# Shaping a minibinder against a DUF6455 family protein

The starting design is an 82-residue minibinder that lays its second and third helices across a largely helical target, a DUF6455 family protein from Phyllobacteriaceae. All structures and binding outcomes here are computed, and none has been tested by experiment.

Target sequence: MGNLADRIGAKARNMSEMFEQCGVAPTALAMDRLGFTLAAAARSCMLCPAEKECRLWLDLQGSAGRADPPSFCPNAGRIHRARELAL

Starting binder: MEELRKFFEKMSKEGRKILFLITTILLGILEDKIEELEEELERSGSEKVARKHRRKMSIHAFLVMMVYVLQEMVAKDEAEEN

Binder helix 2 runs from the target's L4, A5 and I8 past M46 to R43 and F36. Helix 3 returns from F36 over L38, P26 and M15 to A12 and R13. Each step alters the best design so far and is compared with it. Substitutions always refer to the binder.

## Step 1: E31S

How does E31S compare with the starting design in predicted affinity? It falls far short.

The binder's E31, on helix 2, rests against target F36 and forms a salt bridge with target R43. Serine keeps the F36 contact but loses the bridge. Binder D32 pairs with R43 instead, apparently a poor replacement.

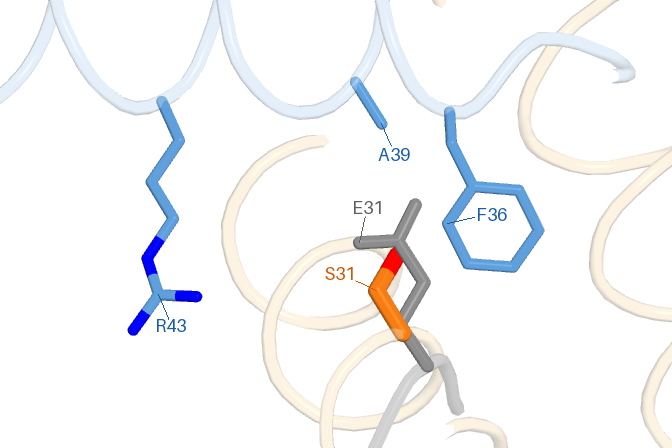
E31S beside target F36, A39 and R43, with the old side chain gray, the new one orange and target residues blue. Throughout, dashed lines are the polar contacts of just the one model drawn; a bond that most other predictions lack is treated as absent in the text.

## Step 2: L27T

Does L27T strengthen or weaken the modelled complex? It strengthens it.

One turn before E31, leucine touches target A39. Threonine keeps that contact and adds a hydrogen bond to R43, which probably outweighs the loss of two helix 3 contacts with target L34 and G35. L27T is carried forward.

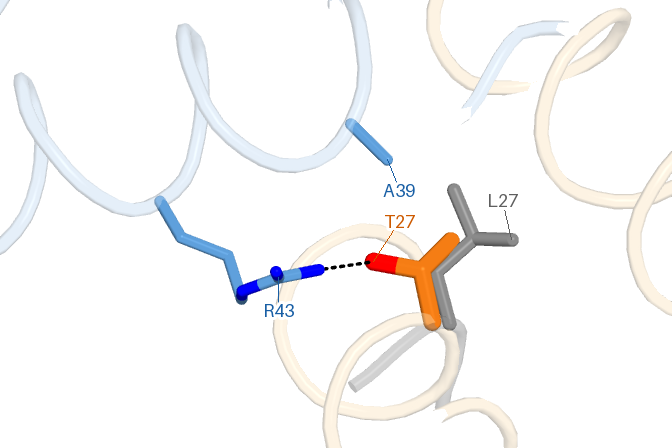
L27T with target A39 and R43.

## Step 3: I22T

Does I22T give the target a stronger partner? No, the prediction is for a roughly equivalent one.

Neither side chain at this helix 2 position makes lasting contact with the target, which likely explains the indifference. I22 stays.

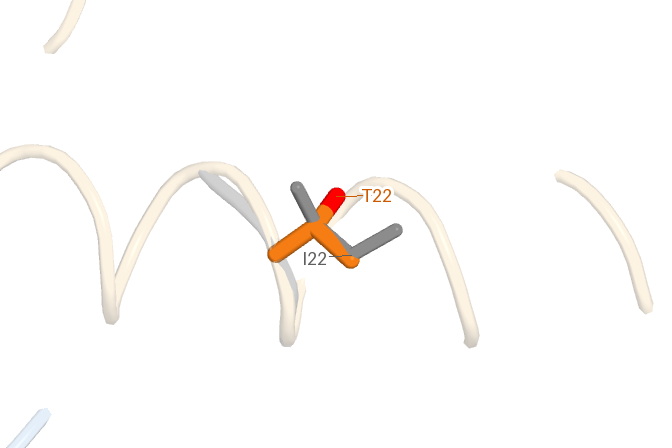
I22T, with no target residue near enough to be drawn.

## Step 4: L21N/E78L

Does L21N/E78L strengthen binding? No, predicted binding gets far weaker.

Binder L21 sits among the target's hydrophobic L4, I8 and M46, while E78, late in helix 3, lies against G9 and R13. The variant cannot be placed reliably, so its contacts are unknown. A polar amide in a greasy patch and the loss of an acid near arginine are both plausible costs.

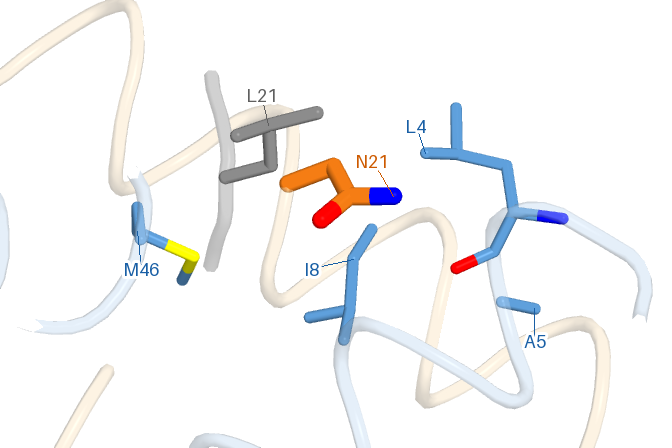
L21N near target L4, A5, I8 and M46, with the variant laid onto the earlier design's pose.

## Step 5: I18M

Does the I18M variant bind more tightly? No, it is expected to bind about as tightly.

On helix 2, isoleucine touches target A5, and the longer methionine also reaches L4 and I8. Extra contact does not guarantee a gain, and I18 is retained.

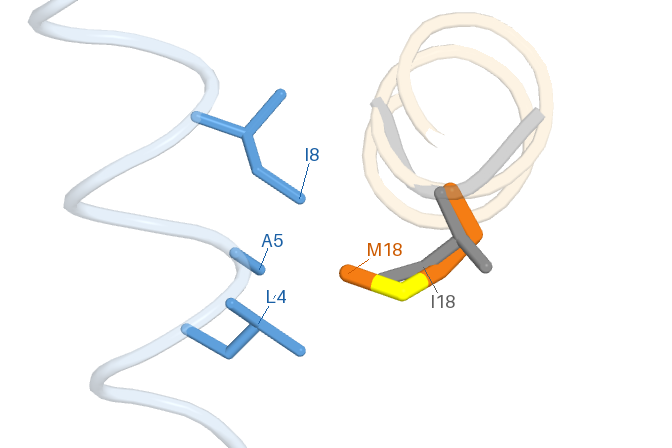
I18M with target L4, A5 and I8.

## Step 6: E31K/A79F

Would E31K/A79F bind better or worse? Far worse, by prediction.

Lysine puts a positive charge where glutamate pairs with target R43, and phenylalanine adds bulk where helix 3's A79 only grazes R13. No dependable binding arrangement emerges. Charge repulsion would fit step 1, though the phenylalanine may contribute.

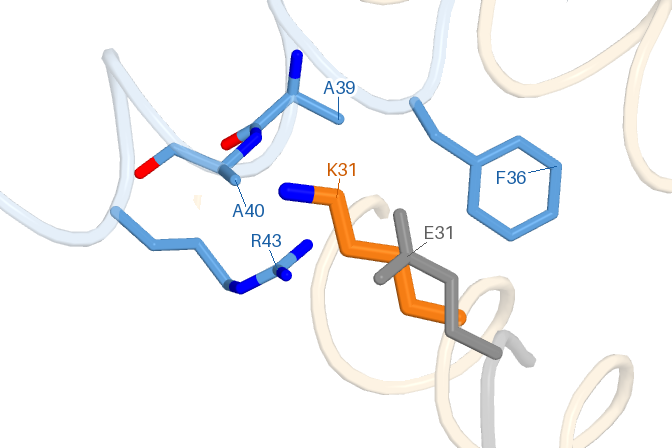
E31K near target F36, A39, A40 and R43, with the variant laid onto the earlier design's pose.

## Step 7: G28D/E31R

How does G28D/E31R compare with the best design so far? Its predicted affinity is much lower.

Binder G28 hardly reaches target R43, whereas aspartate forms a salt bridge with it. Arginine at 31 still touches F36 but brings its positive charge close to R43. As in step 1, a bridge from another position does not seem to make up for losing E31.

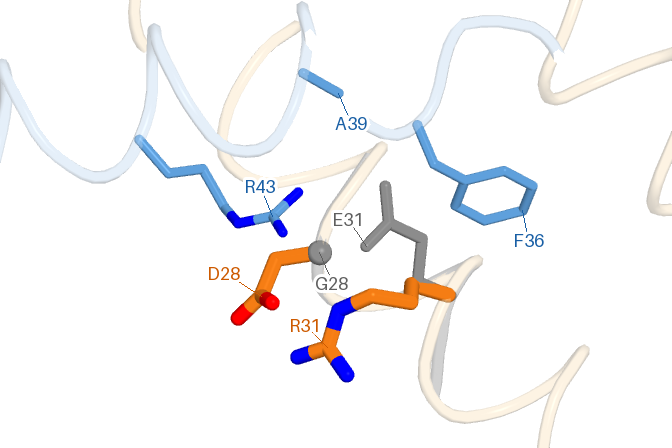
G28D/E31R with target F36, A39 and R43.

## Step 8: L21F/E31I

Does L21F/E31I strengthen or weaken the complex? It is predicted to weaken it greatly.

Phenylalanine at 21 keeps only target I8, losing L4 and M46, so the ring may fit less well than leucine. Isoleucine at 31 touches F36 but offers R43 no charge. Either change could account for the decline.

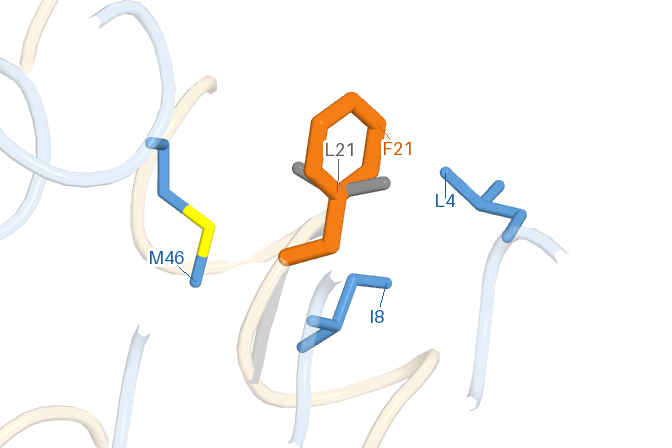
L21F with target L4, I8 and M46.

## Step 9: E31Q/I34V

Does E31Q/I34V make a stronger partner for the target? No, a much weaker one in the model.

Glutamine preserves glutamate's shape and its contact with target F36, but the salt bridge to R43 becomes a hydrogen bond. One turn along, valine meets F36 more fully than I34 does. The missing charge is the likelier cause, although it is not isolated here.

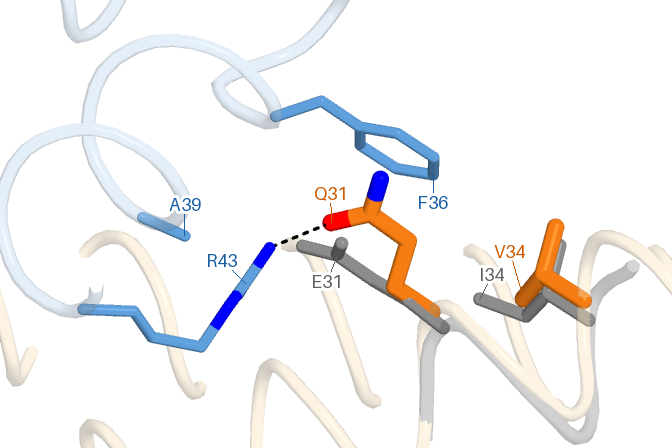
E31Q/I34V with target F36, A39 and R43.

## Step 10: V67I

Does V67I strengthen binding? No, predicted binding stays about the same.

In the middle of helix 3, valine leans on target L38. Isoleucine also reaches A39, while binder T24 loses touch with R43. The extra carbon appears merely tolerated, and V67 remains.

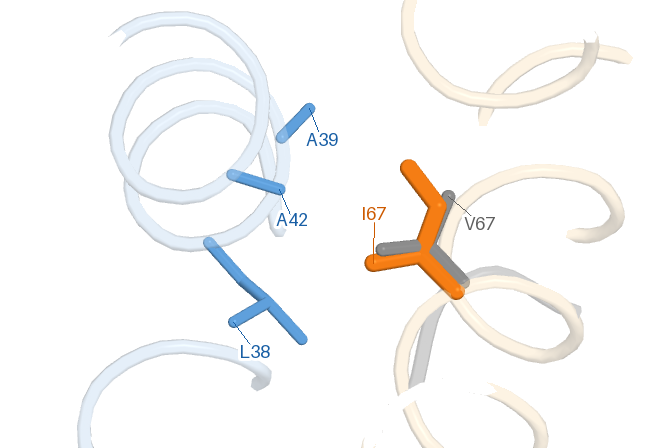
V67I with target L38, A39 and A42.

## Step 11: T24D/V64I

Does the T24D/V64I variant bind more tightly? No, far less tightly according to the prediction.

Binder T24 lies against target A42 and R43, and V64, on helix 3, against G35. The variant has no trustworthy pose. Aspartate may be costly to bury, or isoleucine may crowd the backbone at G35, but the two effects cannot be separated.

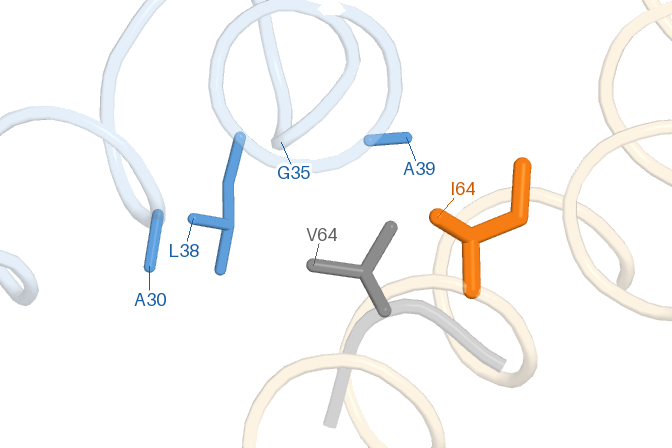
V64I near target A30, G35, L38 and A39, with the variant laid onto the earlier design's pose.

## Step 12: E14D/K17F

Would E14D/K17F bind better or worse? It is predicted to bind much worse.

Early in helix 2, aspartate keeps E14's contact with target A5, and phenylalanine keeps K17's with A5, I8 and G9. Farther away, binder V67 loses target L38 and E78 gains A10. These modest shifts do not explain so large a drop.

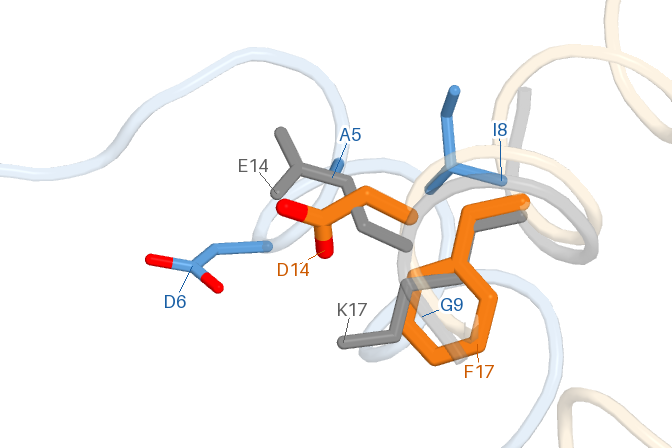
E14D/K17F with target A5, D6, I8 and G9.

## Step 13: K17M/E78D

How does K17M/E78D compare in predicted affinity? It closely matches the best design so far.

Methionine covers target A5, I8 and G9 as lysine does, suggesting that a flexible chain serves here without a charge. Aspartate at 78 keeps G9 and R13, adding a salt bridge to R13 and a hydrogen bond to the A10 backbone. Binder E81, however, comes near the like-charged target D6. With no net gain, neither substitution is kept.

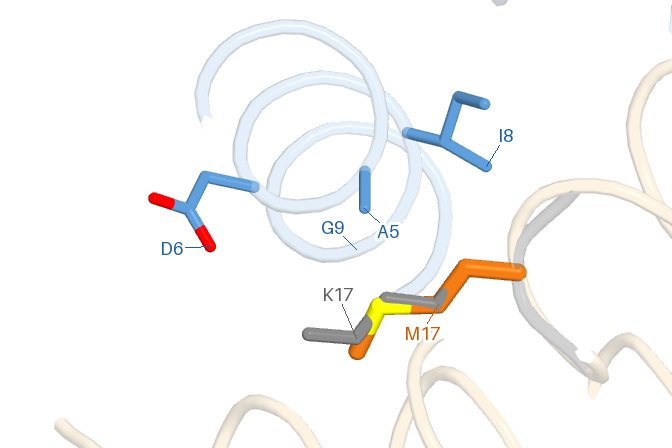
K17M with target A5, D6, I8 and G9.

## Step 14: E31D

Does E31D strengthen or weaken the modelled complex? It weakens it, though not drastically.

Aspartate retains both the contact with target F36 and the salt bridge to R43, so the contacts alone do not explain the loss. Being one carbon shorter, it may reach them less comfortably. Glutamate's length seems to matter along with its charge.

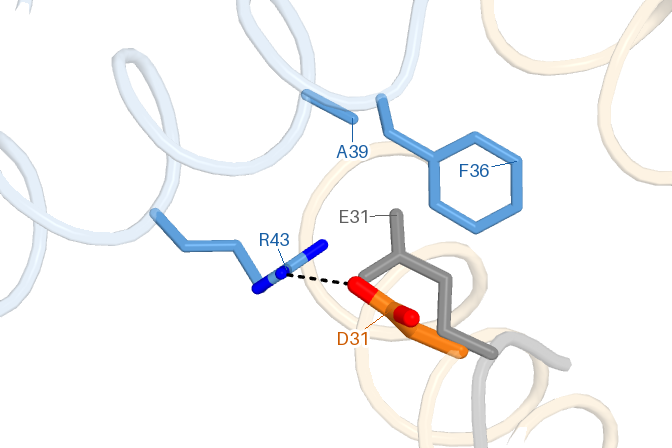
E31D with target F36, A39 and R43.

## Step 15: Y68L/Q71F

Does Y68L/Q71F give the target a stronger partner? Yes, it is predicted to.

On helix 3, leucine preserves tyrosine's contacts with target P26, T27 and L38. Binder Q71 touches M15 and hydrogen-bonds to the A12 backbone. Phenylalanine gives up that bond but nestles among A12, M15, S16, F19 and P26. Filling this mostly nonpolar patch plausibly helps, though neither substitution is tested alone. Both are carried forward.

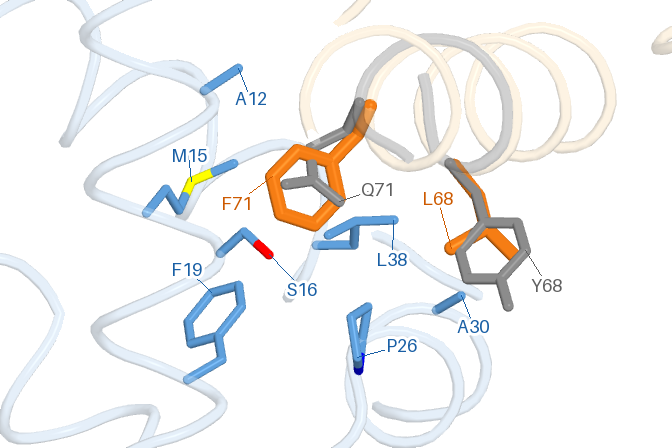
Y68L/Q71F with target A12, M15, S16, F19, P26, A30 and L38.

## Step 16: L68N/E72S

Does L68N/E72S strengthen binding? No, computed binding becomes far weaker.

Asparagine keeps target L38 but trades P26 and T27 for A30 and G35, hydrogen-bonding to the G35 backbone. Serine loses E72's faint contact with P26 and T27. On helix 2, binder T27 loses target A39, and E31 and I34 lose F36. Removing the hydrophobic side chain at 68 may shift the whole interface, though E72S could share the blame.

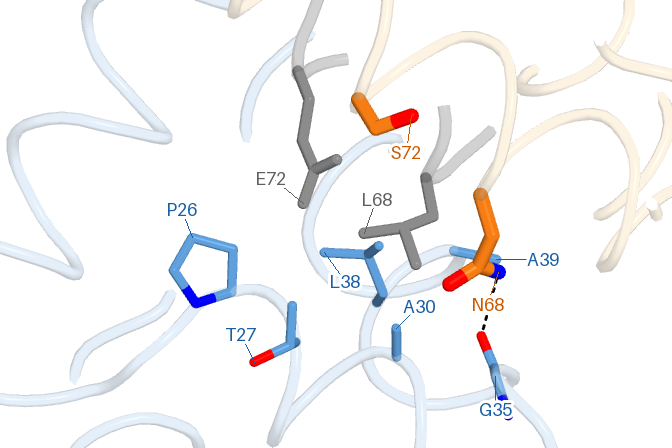
L68N/E72S with target P26, T27, A30, G35, L38 and A39.

## What this target wants

The best design overall is L27T/Y68L/Q71F, which has a confidently modelled interface and is predicted to bind better than the starting design.

Final binder: MEELRKFFEKMSKEGRKILFLITTILTGILEDKIEELEEELERSGSEKVARKHRRKMSIHAFLVMMVLVLFEMVAKDEAEEN

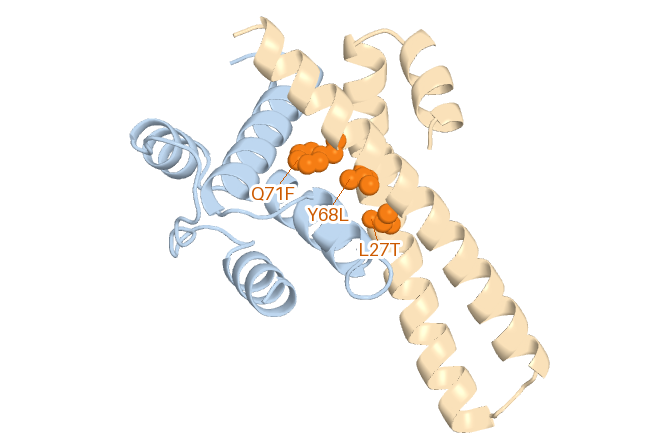
The final complex, with the target pale blue, the binder pale orange and side chains that differ from the start as orange spheres.

On helix 2, the predictions favor glutamate at 31, pairing with target R43 while resting on F36, and threonine at 27, adding a hydrogen bond to the same arginine. They disfavor neutral or positive side chains at 31, and to a lesser degree the shorter aspartate.

Elsewhere they favor hydrophobic side chains that fit: leucine at 21 against target L4, I8 and M46, and leucine at 68 with phenylalanine at 71 across the surface around M15, F19, P26 and L38. Positions 18, 22 and 67 tolerate the replacements tried, as does the pair K17M/E78D.

On the less certain evidence of paired substitutions, the predictions argue against asparagine at 21 or 68, phenylalanine at 17 or 21, and replacing the compact T24 and V64 with aspartate and isoleucine.